# Mutating a nanobody against a CdiI immunity protein

The target was a bacterial CdiI immunity protein domain-containing protein.

Target sequence: MINSFESNFPQMYQFLGAWFSDLDYEDLTYKEVVKNYKKAAKSQEIDLLKLEFKEILTKKTIDYKYISHLSNIYFEDETDLLKWLNEIFVYLEKE

Starting nanobody, numbered sequentially along the chain: DVQLQASGGGSVQAGGSLRLSCVASQNIPEGALLGWYRQVPGSQRERVALITEDKIKYAGSVEGRFTISRDNAKNSIYLQMNNLKPEDSAVYYCRAAISPGYWGQGTQVTVSS

All the structures and binding outcomes here were computed by a model, and none was measured.

## G31F

G31F was predicted to weaken binding sharply, and the parent sequence was kept. The nanobody's Gly31, in CDR1, had only grazed the target's Trp19, Asn36, Lys39 and Ala40. With phenylalanine there, the complex could not be modelled reliably. Glycine has no side chain, so its light contact may have reflected a space too tight for a ring.

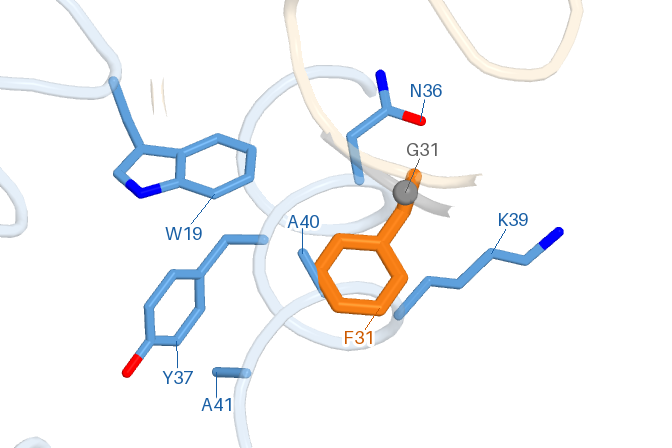
G31F laid onto the parent's pose near target Trp19, Asn36, Lys39 and Ala40, with the old side chain gray, the new one orange and target residues blue. Each close-up shows one of several predicted models, with close polar atoms joined by dashes; the text goes by what most predictions agree on, which may be fewer bonds.

## L33H

With L33H, predicted affinity was higher, and this candidate became the parent sequence. Leu33 in CDR1 had rested against the target's Trp19, Leu28 and Asn36. Histidine kept those contacts, reached Val33 and hydrogen-bonded to Asn36. Its flat, polar ring probably suited a patch where hydrophobic side chains sit beside an amide. Elsewhere, the nanobody's Leu50 met target Asp27, while Thr52 eased away from target Leu28 and Ala97 from target Trp19.

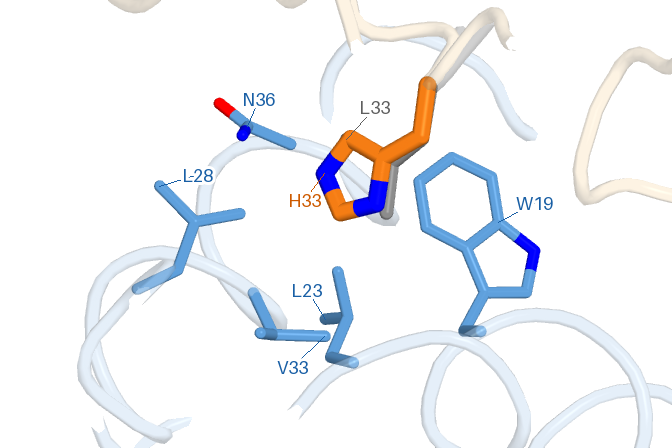
L33H among target Trp19, Leu23, Leu28, Val33 and Asn36.

## P29R, T52I and I98L

Computed binding went down with P29R, T52I and I98L, and none was carried forward. In CDR1, Arg29 kept proline's contact with target Ala40, hydrogen-bonded to its backbone and formed a salt bridge with Glu45, but came close to the like-charged Lys42. Ile52 in CDR2 settled against target Leu28, and Leu98 in CDR3 traded contact with target Trp19 for a backbone hydrogen bond to Gln14.

Meanwhile, the nanobody's His33 lost its packing with target Leu28, Val33 and Asn36, though it gained Leu23. That shift and the charge repulsion may have outweighed the gains, but no single mutation could be blamed.

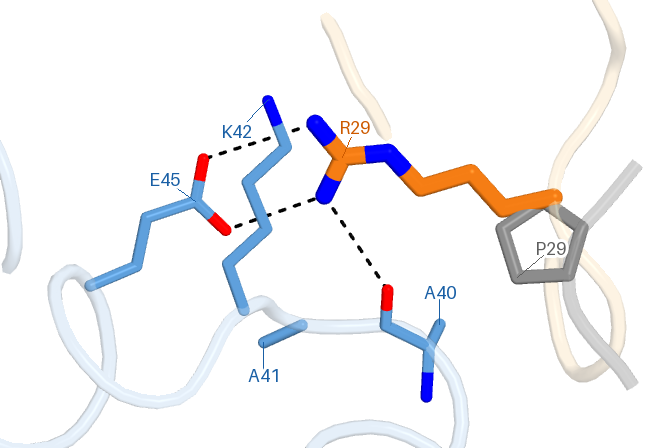
P29R beside target Ala40, Ala41, Lys42 and Glu45.

## G31P

G31P made predicted binding much weaker and was discarded. No dependable complex emerged to show what replaced glycine's light contacts with the target helices. Proline adds bulk and restricts the backbone, and either could have disturbed CDR1.

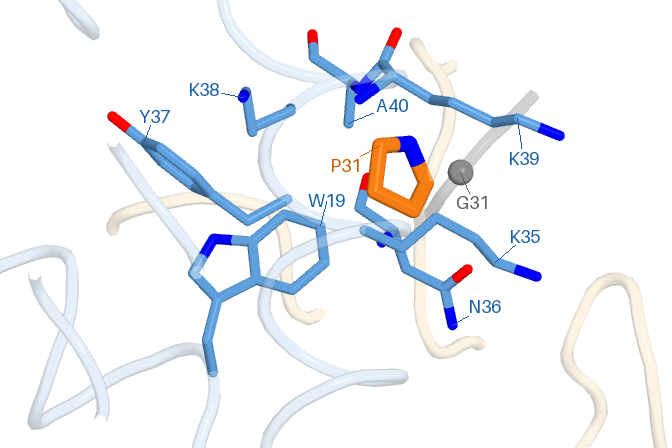
G31P laid onto the parent's pose near target Trp19, Asn36, Lys39 and Ala40.

## G31I

Predicted affinity was far lower with G31I, so the parent sequence stood. The binding position again became uncertain. Isoleucine branches right next to the backbone, which plausibly crowded the spot where glycine had brushed target Asn36 and Ala40.

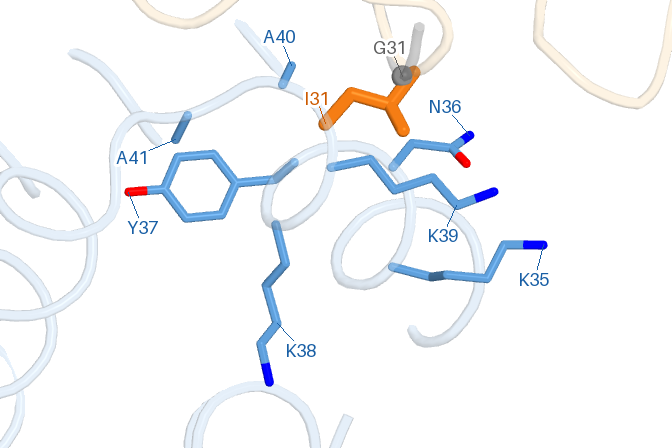
G31I laid onto the parent's pose along target Lys35 to Ala41.

## A32F

A32F was predicted to weaken binding greatly and was dropped. Ala32 in CDR1 had made faint contact with target Trp19 and Ala40. A phenyl ring might in principle stack with tryptophan, but the model could not place this candidate with confidence, suggesting there was little room for one.

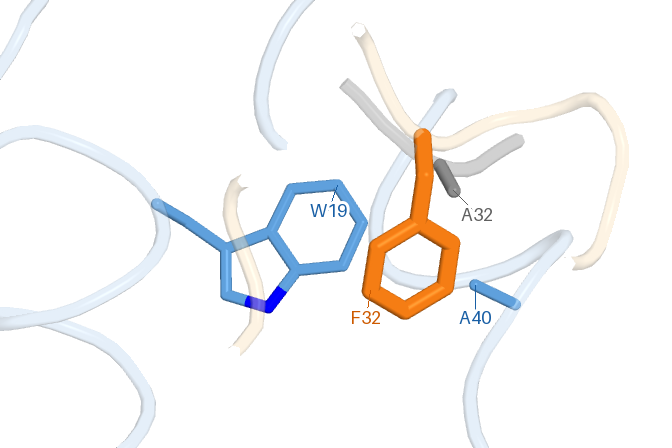
A32F next to target Trp19 and Ala40.

## T52Y

With T52Y, computed binding fell steeply, and threonine stayed. Thr52 in CDR2 had skimmed target Leu28 and Asn36, whereas tyrosine gave no trustworthy arrangement. Isoleucine had fitted here in the earlier combination, so the larger, rigid ring may have exceeded the available space.

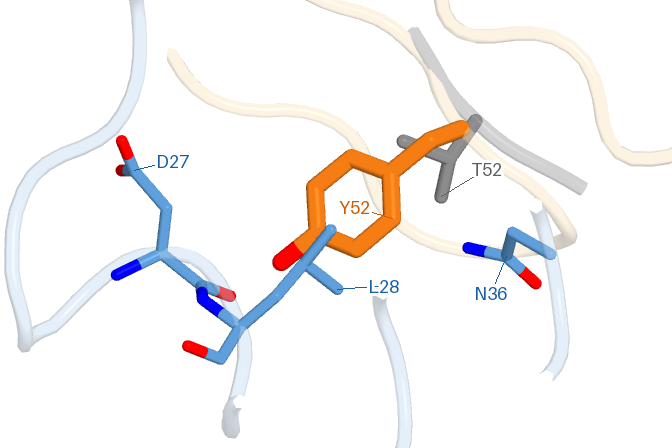
T52Y laid onto the parent's pose near target Asp27, Leu28 and Asn36.

## R95T

R95T left predicted binding far weaker and was not kept. Arg95 in CDR3 had formed a salt bridge with Asp22, in an acidic loop of the target. Threonine is short and neutral and cannot make that pairing. The resulting complex was uncertain, but the outcome suggested that the bridge was an anchor.

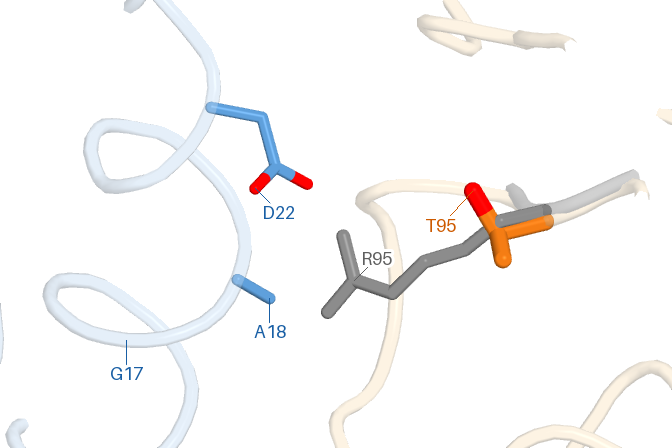
R95T laid onto the parent's pose near target Gly17, Ala18 and Asp22.

## G31R

For G31R, predicted affinity was much lower, and the parent sequence was unchanged. There was no reliable complex to inspect. Arginine could have been repelled by target Lys39, but neutral replacements had fared badly too, so a need for glycine's small size or backbone freedom was the simpler inference.

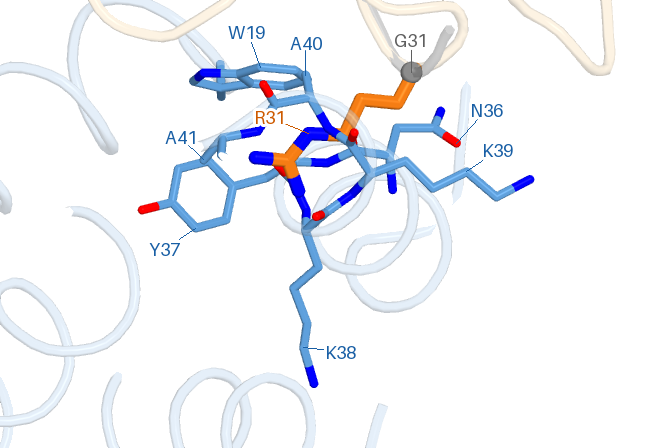
G31R laid onto the parent's pose near target Trp19 and Asn36 to Ala41.

## G31L, L50P and K57L

Together, G31L, L50P and K57L were predicted to weaken binding severely, and all were rejected. Leu50 and Lys57 in CDR2 had both lain against target Asp27, and the candidate could no longer be positioned with any certainty. It had lost Gly31, gained a proline that could distort the backbone, and given up a positive charge beside an acidic loop. Any of these could have contributed.

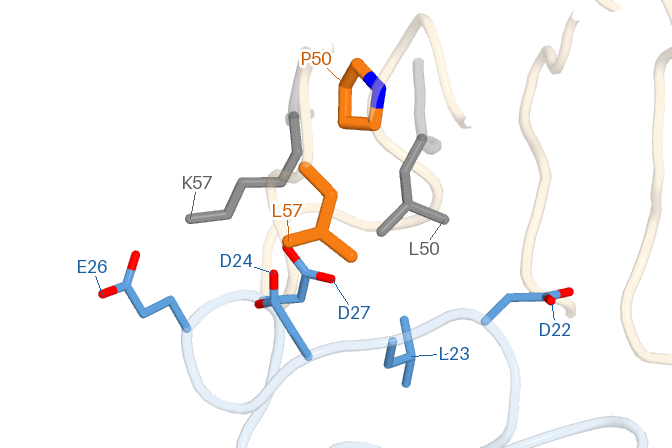
K57L and L50P laid onto the parent's pose by target Asp22, Leu23, Asp24, Glu26 and Asp27.

## E53Q and I98A

Computed binding dropped a long way with E53Q and I98A, so neither was retained. Glu53 in CDR2 had formed a salt bridge with target Lys39, and Ile98 had leaned on target Trp19. Glutamine removed the charge and alanine most of the hydrophobic surface. With the complex poorly defined, their effects could not be separated.

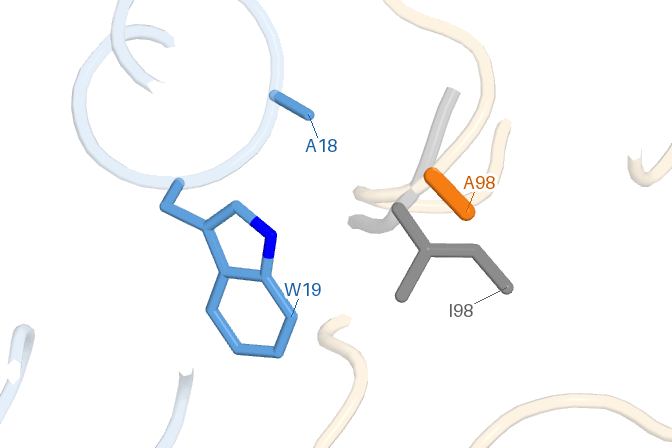
I98A near target Ala18 and Trp19.

## P29A, G31I and H33I

The candidate with P29A, G31I and H33I had far weaker predicted binding and was set aside. Its placement was unreliable. Pro29 had touched target Ala40, and His33 had made a hydrogen bond to target Asn36 that isoleucine's side chain cannot supply. However, G31I alone had already caused a large predicted loss, so little could be learned about the other mutations.

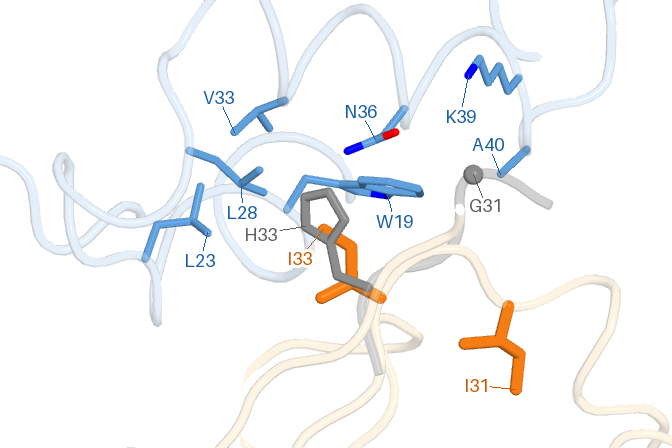
H33I and G31I near target Trp19, Leu28, Val33, Asn36 and Ala40.

## E53I and S99G

E53I with S99G gave much lower predicted affinity, and the parent sequence remained. Ser99 in CDR3 had only brushed target Gln14 and Ala18, while Glu53 had paired with target Lys39. The new complex was too uncertain to interpret. As with E53Q, losing the acid was a plausible cause, though neither mutation at 53 was tested alone.

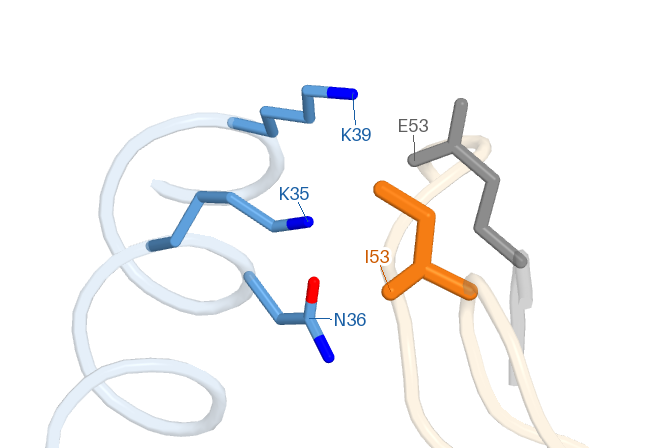
E53I laid onto the parent's pose beside target Lys35, Asn36 and Lys39.

## D54E

D54E was predicted to strengthen binding and joined L33H in the parent sequence. Asp54 in CDR2 had formed a salt bridge with target Lys35. Glutamate instead lay against target Leu28 and Glu32 and hydrogen-bonded to Asn36, probably because its extra methylene gave it the reach. Nearby, the nanobody's Thr52 regained target Leu28, Leu50 met target Leu23 and Lys57 formed a salt bridge with target Asp27, although Lys55 lost its bridge to target Glu32.

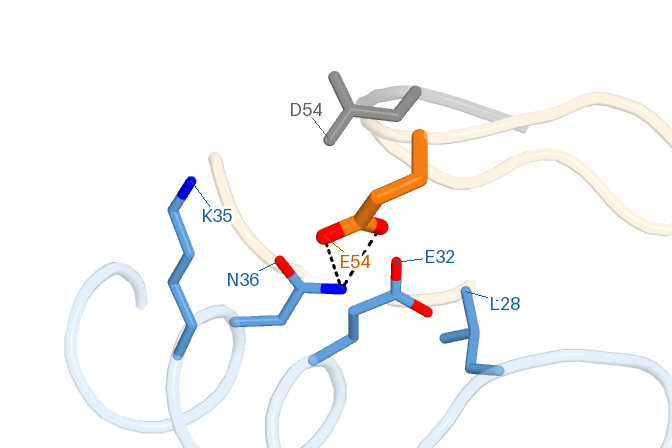
D54E among target Leu28, Glu32, Lys35 and Asn36.

## A97V and I98L

With A97V and I98L, computed binding went up substantially, and both passed into the parent sequence. Ala97 in CDR3 had scarcely reached target Ala18, Trp19 and Asp22, whereas valine nestled against Ala18 and Trp19. Leu98 gave up isoleucine's packing with target Trp19 and backbone hydrogen bond to Gln14, only grazing Trp19, Ala40 and Ala41.

The loop's other contacts shifted too: Ser99 hydrogen-bonded to target Trp19 through its backbone and also to Glu45, while Pro100 left target Tyr13 and Gln14. In CDR2, Glu53 gained a salt bridge with target Lys35. Valine's fit on the hydrophobic helix surface was a plausible contributor, but it was never isolated.

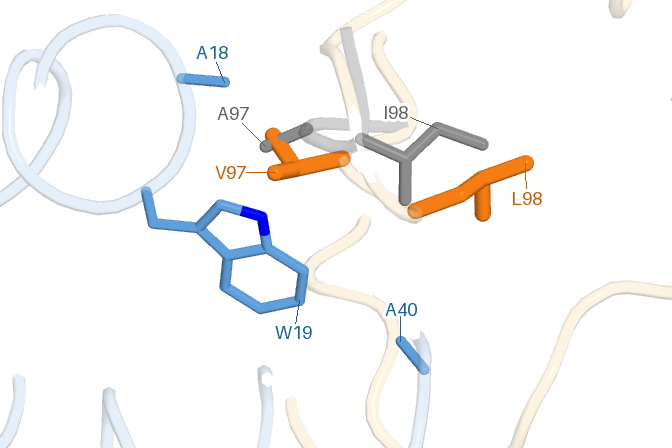
I98L and A97V near target Ala18, Trp19 and Ala40, with the old nanobody laid onto the new pose.

## K57R, L98I and S99G

Predicted binding was stronger with K57R, L98I and S99G, which made this candidate the parent sequence. Arg57 kept lysine's salt bridge with target Asp27 and hydrogen bond to the Glu26 backbone, and added a salt bridge with Glu26. Its broad guanidinium group seemed well suited to neighboring acids.

The restored Ile98 made a backbone-to-backbone hydrogen bond with target Ala41. Gly99 lost serine's bond to target Glu45 but kept the backbone bond to Trp19, and its flexibility may have helped CDR3 settle. The credit belonged to the set as a whole.

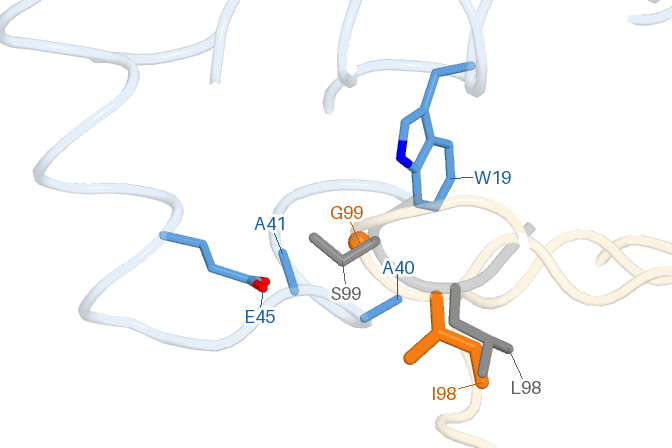
S99G and L98I near target Trp19, Ala40, Ala41 and Glu45.

## G101L

G101L lowered predicted affinity and was not adopted. Like glycine, leucine at this CDR3 position barely reached target Ala18, so the local contacts did not explain the loss. Farther away, the nanobody's Leu50 lost target Asp27, and His33 gained a hydrogen bond to target Glu26. Framework Arg47 exchanged its bonds to target Asp27 and the Asp22 backbone for salt bridges with Asp22 and Asp24.

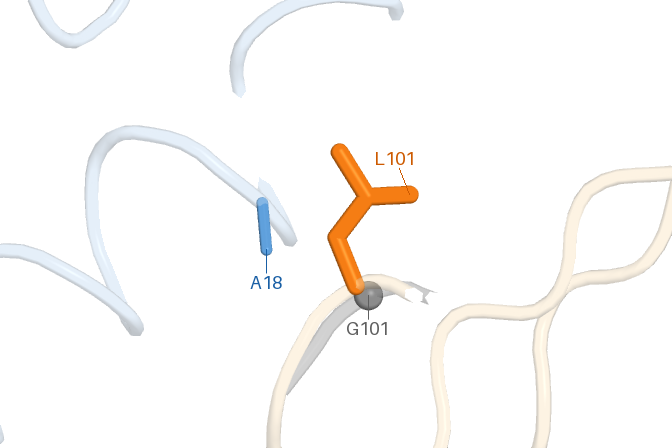
G101L beside target Ala18.

## The final design

The best design carried L33H, D54E, K57R, A97V and S99G. Its predicted binding was far stronger than that of the starting nanobody, and its interface was modelled with confidence.

Final sequence: DVQLQASGGGSVQAGGSLRLSCVASQNIPEGAHLGWYRQVPGSQRERVALITEEKIRYAGSVEGRFTISRDNAKNSIYLQMNNLKPEDSAVYYCRAVIGPGYWGQGTQVTVSS

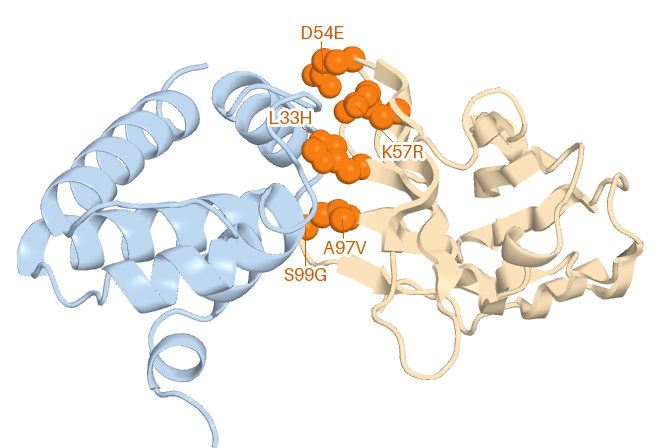
The whole final complex, with the target pale blue, the nanobody pale orange and the side chains that differ from the start as orange spheres.

## What this target wants from a binder

The predictions favored modestly sized side chains around the target's Trp19 and Asn36. The nanobody's His33 combined packing with a hydrogen bond to Asn36, and Glu54 was long enough to bond to the same residue. Val97 covered target Ala18 and Trp19, while Ile98 and Gly99 bonded through their backbones to target Ala41 and Trp19.

They also favored matching charges. The target's acidic loop, with Asp22, Glu26 and Asp27, was met by the nanobody's Arg47, Arg57 and Arg95. Its helical Lys35 and Lys39 were met by the nanobody's Glu30, Glu53 and Glu54.

The changes to avoid, by these predictions, were replacing Gly31, placing large aromatic rings at 32 or 52, putting leucine at 101 and removing Arg95. Losing Glu53 also looked costly, though only in combinations. Light contact with this target was often a poor sign of spare room.